An arginine on a helix of the actinomycete DNA mismatch repair protein Vsr marked the site addressed here, with a proline-bearing loop beside it and acidic side chains further along. The binder was an antibody Fv, and residues are numbered sequentially along each chain.

Target sequence: MQANRSRDTKPELALRRAVHARGLRYRVATRPLPALRRTADLVFPRQKVAVFLDGCFWHGCPEHHTKAARNSEYWKAKVRRNRERDVDTTERLTGEGWVVIRFWEHEDPLAAALIVERAVKDRNASR

Starting design: VH: QVQLVQSGSEVKKPGASVKVSCKASGYLFFFHVTSWVRQAPGQGLEWMGWINNVRRKTKYGNNLQGRVTVTTDTSTATAYMEVRSLTSDDTAVYYCARAVDGGFQISIDVWGQGTLVTVSS VL: DVVMTQSPLSLPVTLGQPASISCRSSQSLDDDDVVHALNWFQQRPGQSPRRLIYKMKTLDSGVPDRFSGSGSGTTFTLKISRVEAEDVGIYYCMQSSGDRLTFGQGTKVEIK

Structure prediction before any mutation:
Amino acid sequence: MQANRSRDTKPELALRRAVHARGLRYRVATRPLPALRRTADLVFPRQKVAVFLDGCFWHGCPEHHTKAARNSEYWKAKVRRNRERDVDTTERLTGEGWVVIRFWEHEDPLAAALIVERAVKDRNASR
Amino acid sequence: QVQLVQSGSEVKKPGASVKVSCKASGYLFFFHVTSWVRQAPGQGLEWMGWINNVRRKTKYGNNLQGRVTVTTDTSTATAYMEVRSLTSDDTAVYYCARAVDGGFQISIDVWGQGTLVTVSS
Amino acid sequence: DVVMTQSPLSLPVTLGQPASISCRSSQSLDDDDVVHALNWFQQRPGQSPRRLIYKMKTLDSGVPDRFSGSGSGTTFTLKISRVEAEDVGIYYCMQSSGDRLTFGQGTKVEIK
């Protein structure tokens, strides 16, 4: 199991590189809504697109979420809080007109970058 | 205005298939989940399945025995649901609904007007 | 799948009086990997369902504050503080844990 200790993790860098290779410009680790203390991994402020890369361990991925029997109370509480926060963040940003895109860390960063590119282009076209 | 407009009512014979369409407007269709729910006469709501274009994933309810297929055409912002091998037990109003992918869970927020499908001989 | 059980299934009410609808899950929605995945929907006669409450107690936009949700573990409640004529219809709870959805059977609210 991996501790969530540093920025620029391998999946995070892979996603950023893939998005950058498609010619997109973004901000990293930025609040989509300044008054809301919620940061997204990639932000396109003009297009109102926010991208979250969720670690399977701490955010409870349905495919890779493991039972927390060994350190159960602390880990269960942390995963529960992150899941509540993830749902709340998505609902609040969507209500403010943002396109919110969430990926698990196990997802293919090249495929993810295509989805991000589509969102940015669709927002540019619909503006 | 977020809106889901479904195809009209249908009458089918047992053994046939039905395909219901759901045209979305007022939002970026590709980036929202579409869920399907049915309601037999005088009965409650039964979740049938959803399709998530972003994750390229579908999921189906356990009681449908592999007879249901959900698809989308993102160029027309239209979702489709097909039920094969119809029986009289499939007589119901079929709803499409928009859902928000919150990561771990899918939350239905907007519903279509429903499509009555009647299966009779 | 998580089974959702509503009670009562039929609830005759008097205008202006409170109403309460119960929903029970076959497994805890607080003690599992899923928290606050409970939603409430209203279906007025002849209409599609409408979301009233998500995350167990958060009112959806445009929902009157006479509606409230509460609960924990396996037991959840929808309350209407003062029933109005427009509140007639069928009310459903729904859990959305993981990637599968299940509904309660519905509670029909009607005026006495």
């Amino acid at each position: 199991m991996q501790a969530n200790r540093s920025r620029d993790t391998k999946p995070e860098l892979a996603l950023r590189r893939a998005v950058h290779a498609r010619g997109l410009r973004y901000r990293v680790a930025t609040r989509p809504l300044p008054a809301l203390r919620r940061t997204a991994d990639l932000v396109f402020p003009r297009q109102k697109v926010a991208v979250f890369l969720d670690g399977c361990f701490w955010h409870g991925c349905p495919e890779h979420h493991t039972k927390a029997a060994r350190n159960s109370e602390y880990w269960k509480a942390k995963v529960r809080r992150n899941r509540e926060r993830d749902v709340d963040t998505t609902e609040r940003l969507t209500g403010e007109g943002w396109v919110v895109i969430r990926f698990w860390e196990h997802e293919d960063p090249l495929a993810a970058a295509l989805i991000v590119e589509r969102a940015v282009k669709d927002r540019n076209a619909s503006r | 205005q977020v809106q889901l407009v479904q195809s009209g009512s249908e009458v089918k014979k047992p053994g046939a298939s039905v395909k219901v369409s759901c045209k979305a407007s007022g939002y970026l269709f590709f980036f929202h989940v579409t869920s399907w729910v049915r309601q037999a006469p005088g009965q409650g709501l039964e979740w049938m399945g959803w399709i998530n274009n972003v994750r390229r994933k579908t999921k189906y309810g356990n009681n449908l025995q592999g007879r249901v297929t959900v698809t989308t055409d993102t160029s027309t912002a239209t979702a489709y649901m097909e039920v094969r091998s119809l029986t009289s037990d499939d007589t119901a109003v079929y709803y499409c609904a928009r859902a928000v992918d919150g990561g771990f869970q899918i939350s239905i927020d907007v519903w279509g007007q429903g499509t009555l499908v009647t299966v009779s001989s | 799948d998580v089974v959702m059980t509503q009670s009562p299934l039929s609830l005759p009410v008097t205008l202006g009086q409170p109403a309460s609808i119960s929903c029970r899950s076959s497994q805890s929605l607080d003690d599992d990997d899923v928290v606050h995945a409970l939603n409430w929907f209203q279906q007025r006669p002849g209409q599609s369902p409408r979301r009233l409450i998500y995350k167990m107690k958060t009112l959806d936009s445009g929902v009157p504050d006479r509606f409230s949700g509460s609960g924990s573990g396996t037991t959840f409640t929808l309350k209407i503080s003062r029933v109005e004529a427009e509140d007639v219809g069928i009310y459903y709870c729904m859990q959305s844990s993981g990637d599968r959805l299940t509904f309660g059977q519905g509670t029909k609210v009607e005026i006495k």

Every structure and binding outcome below was predicted by computer, and none was measured.

## Heavy F104E

Under heavy F104E, interaction with the target was predicted to be strongly disfavoured relative to the starting design. In CDR-H3, Phe104 had rested against target Pro62 and Arg83, whereas the mutant could not be placed reliably. A negative charge may have been costly to bury there, even near an arginine. The starting sequence remained the working design.

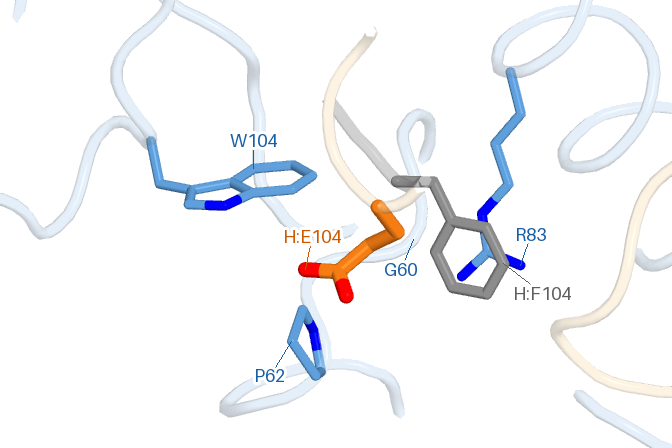
Heavy F104E, with the old side chain in gray, the new one in orange, and target Gly60, Pro62, Arg83 and Trp104 in blue. Only one of the repeated predictions is pictured each time, with dashes for its possible hydrogen bonds; the description keeps to bonds found in a majority of the models.

## Heavy S107R

The heavy S107R mutant underperformed the working design in predicted binding. Ser107, in CDR-H3, had only grazed target Glu91. Arginine might have paired with that acid, but no dependable arrangement of the complex emerged, perhaps because the long side chain lacked room. Serine stayed.

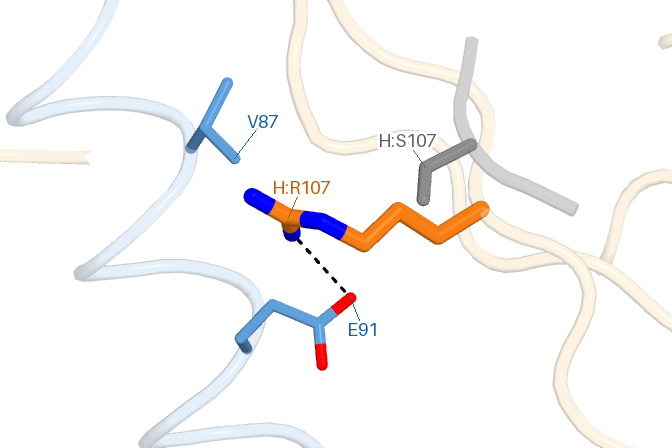
Heavy S107R beside target Val87 and Glu91.

## Light D33L

Light D33L likely favoured complex formation. Asp33, in CDR-L1, had made a backbone hydrogen bond to target Arg83. Leucine preserved it and added packing against target His65 and Val79, while light Lys55 gained contact and a salt bridge with target Glu84. Because the hydrogen bond did not need the acid, a nonpolar side chain was presumably free to cover the neighbouring surface. The mutation entered the working design.

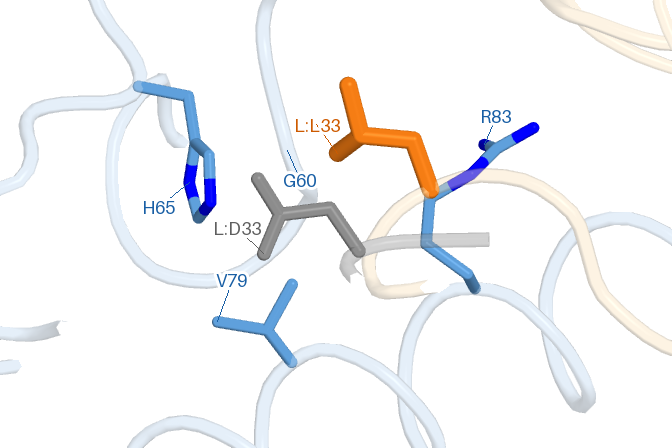
Light D33L among target Gly60, His65, Val79 and Arg83.

## Heavy R55Y

Heavy R55Y was predicted to make the antibody bind worse. From CDR-H2, Arg55 had hydrogen-bonded to the backbone of target Arg102 and formed a salt bridge with target Glu107. Tyrosine merely brushed Arg102, and heavy Thr74 lost its hydrogen bond to target Arg118. A neutral ring apparently could not replace the flexible, charged donor, so arginine was retained.

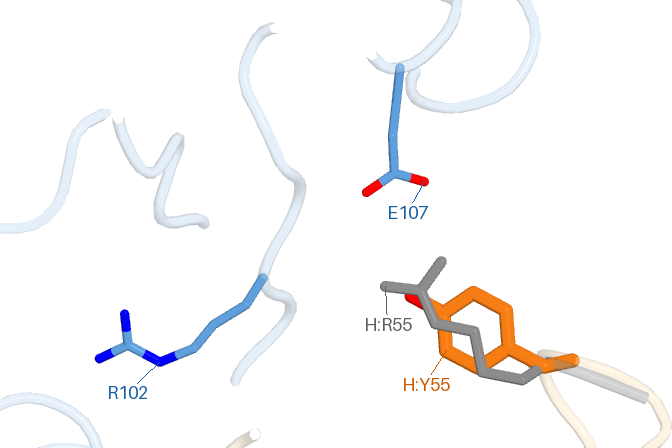
Heavy R55Y with target Arg102 and Glu107.

## Heavy V100I

Bearing heavy V100I, the antibody was expected to bind more strongly. Val100, in CDR-H3, had lain against Thr90, Glu91 and Thr94 on the target helix. Isoleucine kept the Glu91 and Thr94 contacts, and heavy Ser107 gained a hydrogen bond to Glu91. The larger hydrophobic side chain may have seated the loop better, despite giving up Thr90. It was carried forward.

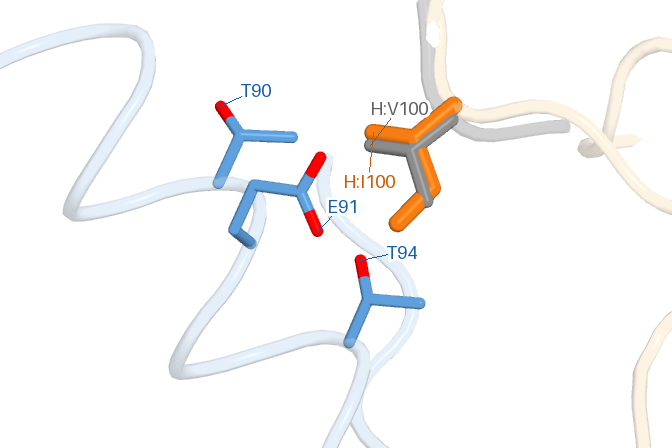
Heavy V100I with target Thr90, Glu91 and Thr94.

## Heavy H32L

With heavy H32L, the modelled interaction was favoured. His32, in CDR-H1, had scarcely reached target Thr94, whereas leucine settled against it. Threonine offers a methyl group as well as a hydroxyl, which plausibly suited an aliphatic partner. Leucine joined the working design.

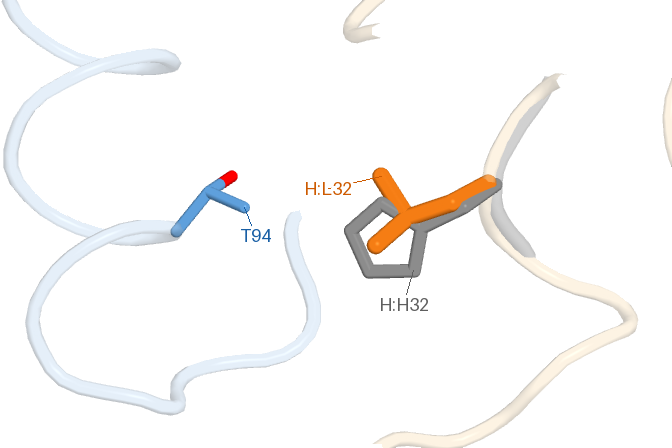
Heavy H32L next to target Thr94.

## Heavy L28S

Predicted binding of the heavy L28S mutant paralleled that of the working design. Leu28, in CDR-H1, had contacted target Val99, Ala119, Asp122 and Arg123. Serine exchanged this packing for a hydrogen bond to Arg123, and heavy Gln105 lost contact with target Val87. The polar bond may have offset the losses, or the leucine may have contributed little. The mutation was not adopted.

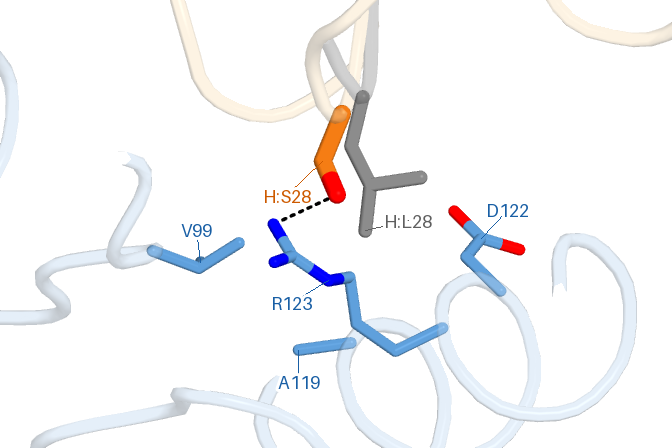
Heavy L28S with target Val99, Ala119, Asp122 and Arg123.

## Heavy I100T

Heavy I100T likely disfavoured complex formation, and by a wide margin. Like isoleucine, threonine lay against target Glu91 and Thr94, and it even hydrogen-bonded to Glu91. Elsewhere, heavy Gly103 gained a backbone hydrogen bond to target Arg83, and light Asp32 a salt bridge to target Arg70.

However, heavy Asp109 came close to the similarly charged Glu91, and heavy Phe104 and Gln105 lost their packing on target Arg83 and Val87, respectively. A polar residue at this position seemed to unsettle CDR-H3 more than the new bonds could repay. Isoleucine stayed.

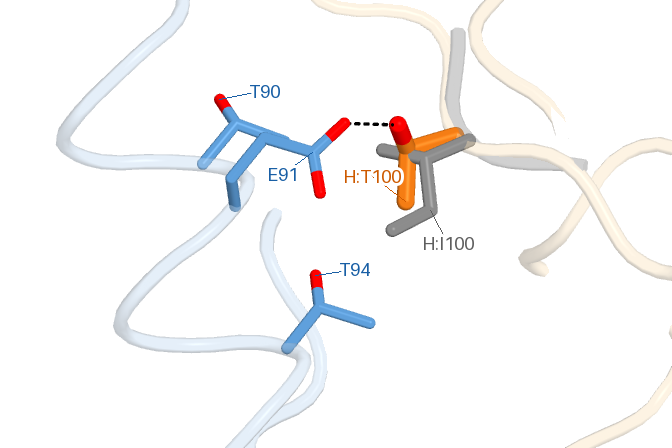
Heavy I100T with target Thr90, Glu91 and Thr94.

## Heavy F104L

Heavy F104L made essentially no difference to computed binding. In the working design, Phe104 touched target Gly60, Pro62, Arg83 and Trp104, while leucine reached only Pro62 and Arg83. The aromatic ring thus appeared dispensable, although the working design kept it.

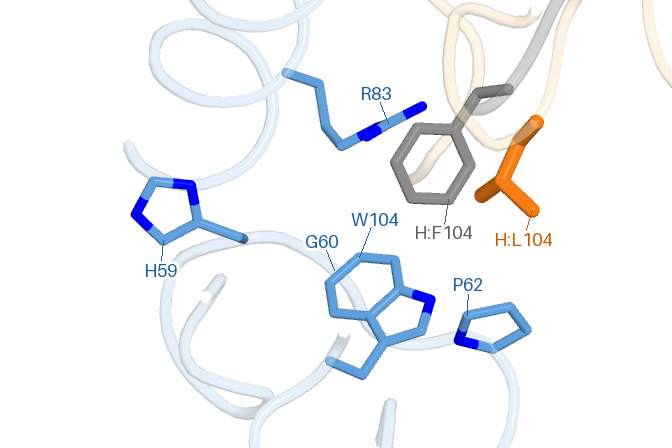
Heavy F104L among target His59, Gly60, Pro62, Arg83 and Trp104.

## Light K55R

Carrying light K55R, the antibody bound with about the same predicted strength. At this CDR-L2 position, both lysine and arginine formed salt bridges with target Glu84 and Asp88 and leaned on Val87 and Asp88. Either positive group apparently served this acidic stretch, and lysine was left in place.

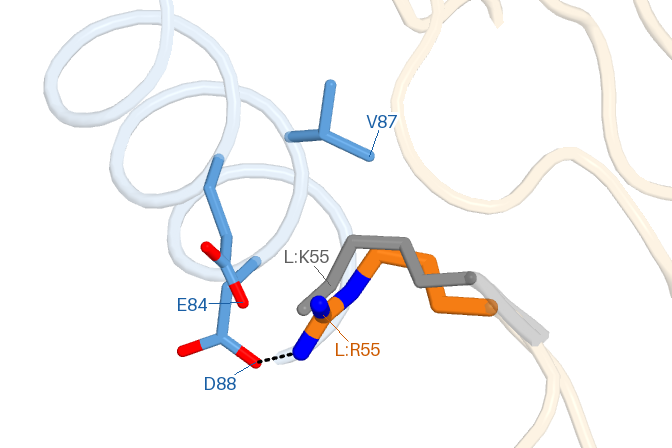
Light K55R beside target Glu84, Val87 and Asp88.

## Heavy F31L

Under heavy F31L, the predicted interaction was sharply disfavoured. Phe31, in CDR-H1, had spanned the target's strand residues Val99 and Ile101 and its helix residues Ile115, Arg118 and Ala119. Leucine reached only Ile101. Heavy Leu28, Leu32 and Ile100 also lost their respective contacts with target Arg123, Thr94 and Glu91.

New contacts from heavy Phe30 to target Ala119 and heavy Arg55 to target Glu107 did not compensate, nor did a salt bridge from heavy Lys57 to target Glu63. The ring probably filled a hydrophobic patch and steadied its neighbours, and it was retained.

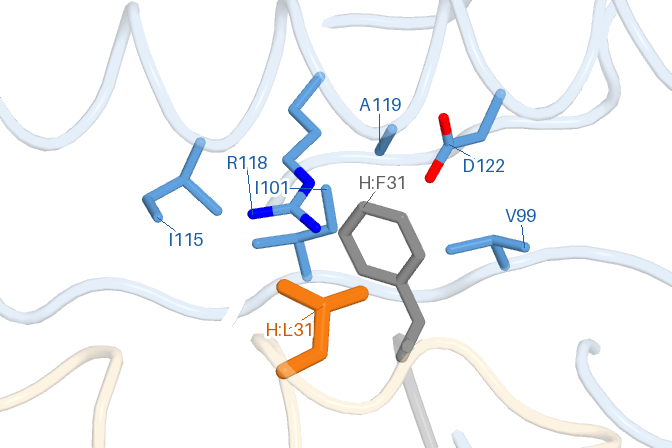
Heavy F31L with target Val99, Ile101, Ile115, Arg118, Ala119 and Asp122.

## Light H36L

The light H36L mutant roughly matched the working design in modelled binding. His36, in CDR-L1, had by now only marginal contact with target Glu84. Leucine fitted against it more closely, but light Asp31 lost its backbone hydrogen bond to target Arg80. These effects may have cancelled, and histidine stayed.

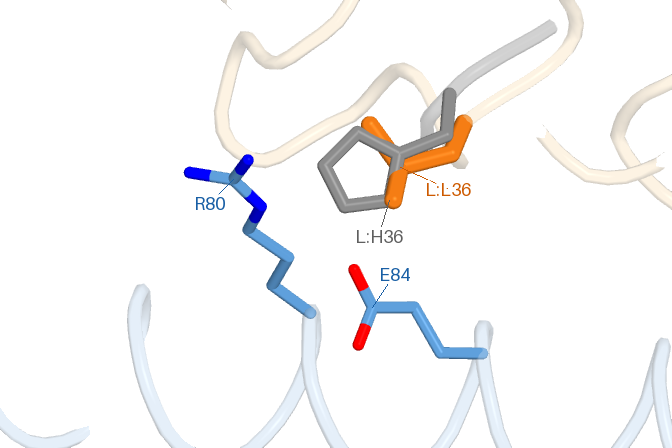
Light H36L near target Arg80 and Glu84.

## Heavy D101N

Heavy D101N likely left complex formation unaffected. Aspartate and asparagine alike only skimmed target Thr90, suggesting that this CDR-H3 charge mattered little to the interface. The mutation was not carried forward.

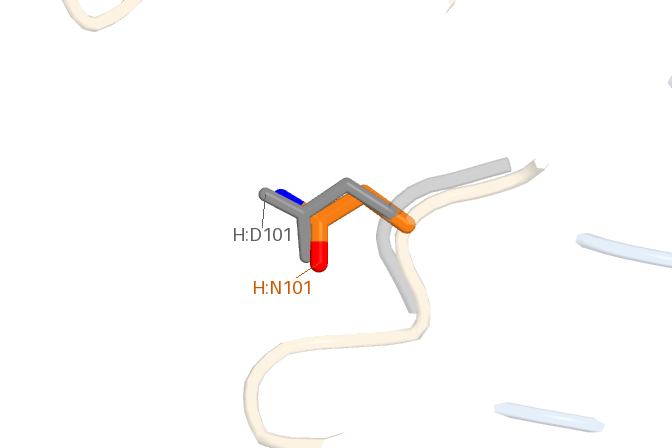
Heavy D101N, with no target residue near enough to be drawn.

## Heavy F104Q

Heavy F104Q was predicted to make the antibody bind about as well as before. Of the phenylalanine's partners, glutamine kept only target Pro62. Heavy Gly103 gained a backbone hydrogen bond to target Arg83, while heavy Gln105 parted from target Val87. Since glutamine resembles glutamate in shape, the earlier F104E penalty probably came from charge, though that mutant was made in the starting background. Phenylalanine remained.

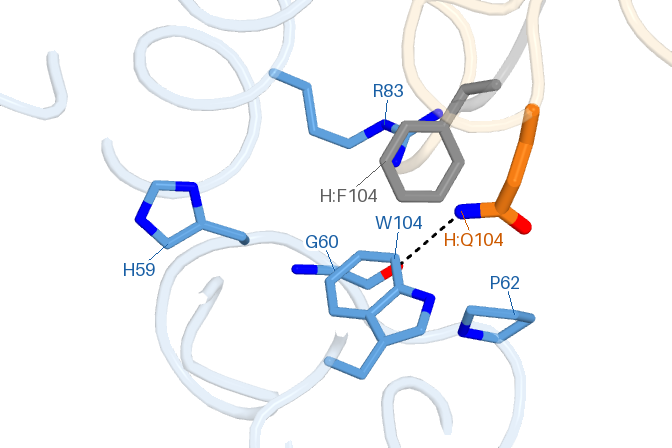
Heavy F104Q among target His59, Gly60, Pro62, Arg83 and Trp104.

## Heavy F104W

With heavy F104W, the antibody's expected binding strength was essentially unchanged. Tryptophan kept target Arg83 and Trp104 as partners but traded Gly60 and Pro62 for Val87, and light Leu33 lost contact with target His65. The larger ring seemed only to redistribute packing, and it was not adopted.

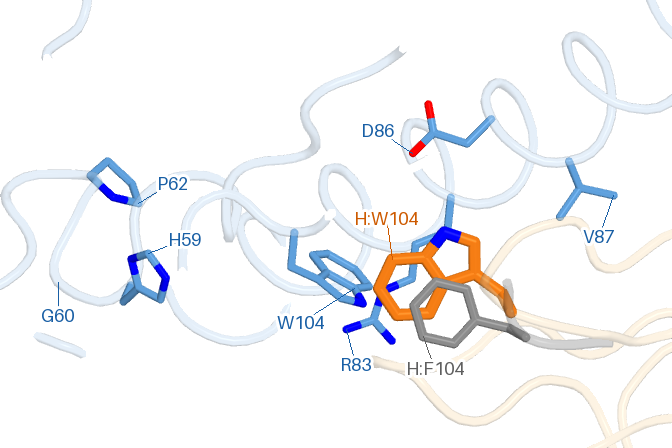
Heavy F104W with target Gly60, Pro62, Arg83, Asp86, Val87 and Trp104.

## The resulting design and the target's preferences

The best design combined heavy H32L/V100I with light D33L and was predicted to bind far better than the start.

Final design: VH: QVQLVQSGSEVKKPGASVKVSCKASGYLFFFLVTSWVRQAPGQGLEWMGWINNVRRKTKYGNNLQGRVTVTTDTSTATAYMEVRSLTSDDTAVYYCARAIDGGFQISIDVWGQGTLVTVSS VL: DVVMTQSPLSLPVTLGQPASISCRSSQSLDDDLVVHALNWFQQRPGQSPRRLIYKMKTLDSGVPDRFSGSGSGTTFTLKISRVEAEDVGIYYCMQSSGDRLTFGQGTKVEIK

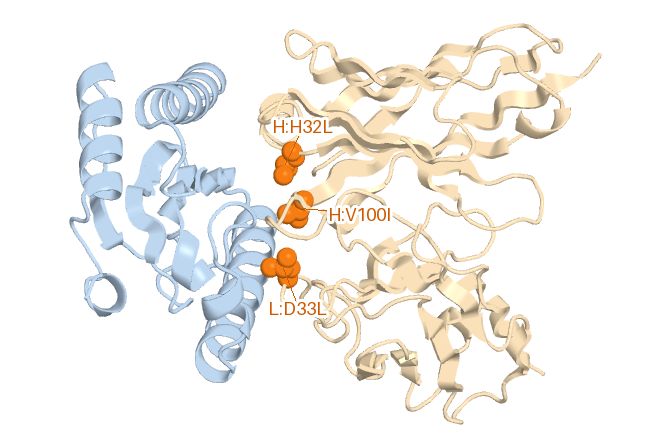
The whole final complex, with the target in pale blue, the binder in pale orange, and the side chains of heavy H32L/V100I and light D33L as orange spheres.

The predictions favoured phenylalanine at heavy 31, against the hydrophobic patch around target Ile101 and Ile115. They also favoured aliphatic side chains on partly polar surfaces: heavy Ile100 against target Glu91 and Thr94, heavy Leu32 against Thr94, and light Leu33 by target His65. Positive residues suited the target's acids where they could pair, with heavy Arg55 facing Glu107 and either lysine or arginine at light 55 facing Glu84 and Asp88.

Heavy 104 accepted every neutral side chain tried, and heavy 28, heavy 101 and light 36 each tolerated the replacement tested. The changes to avoid, by these predictions, were shrinking heavy 31 to leucine, putting polar threonine at heavy 100, replacing heavy Arg55 with tyrosine, and introducing glutamate at heavy 104 or arginine at heavy 107, even with an opposite charge nearby on the target.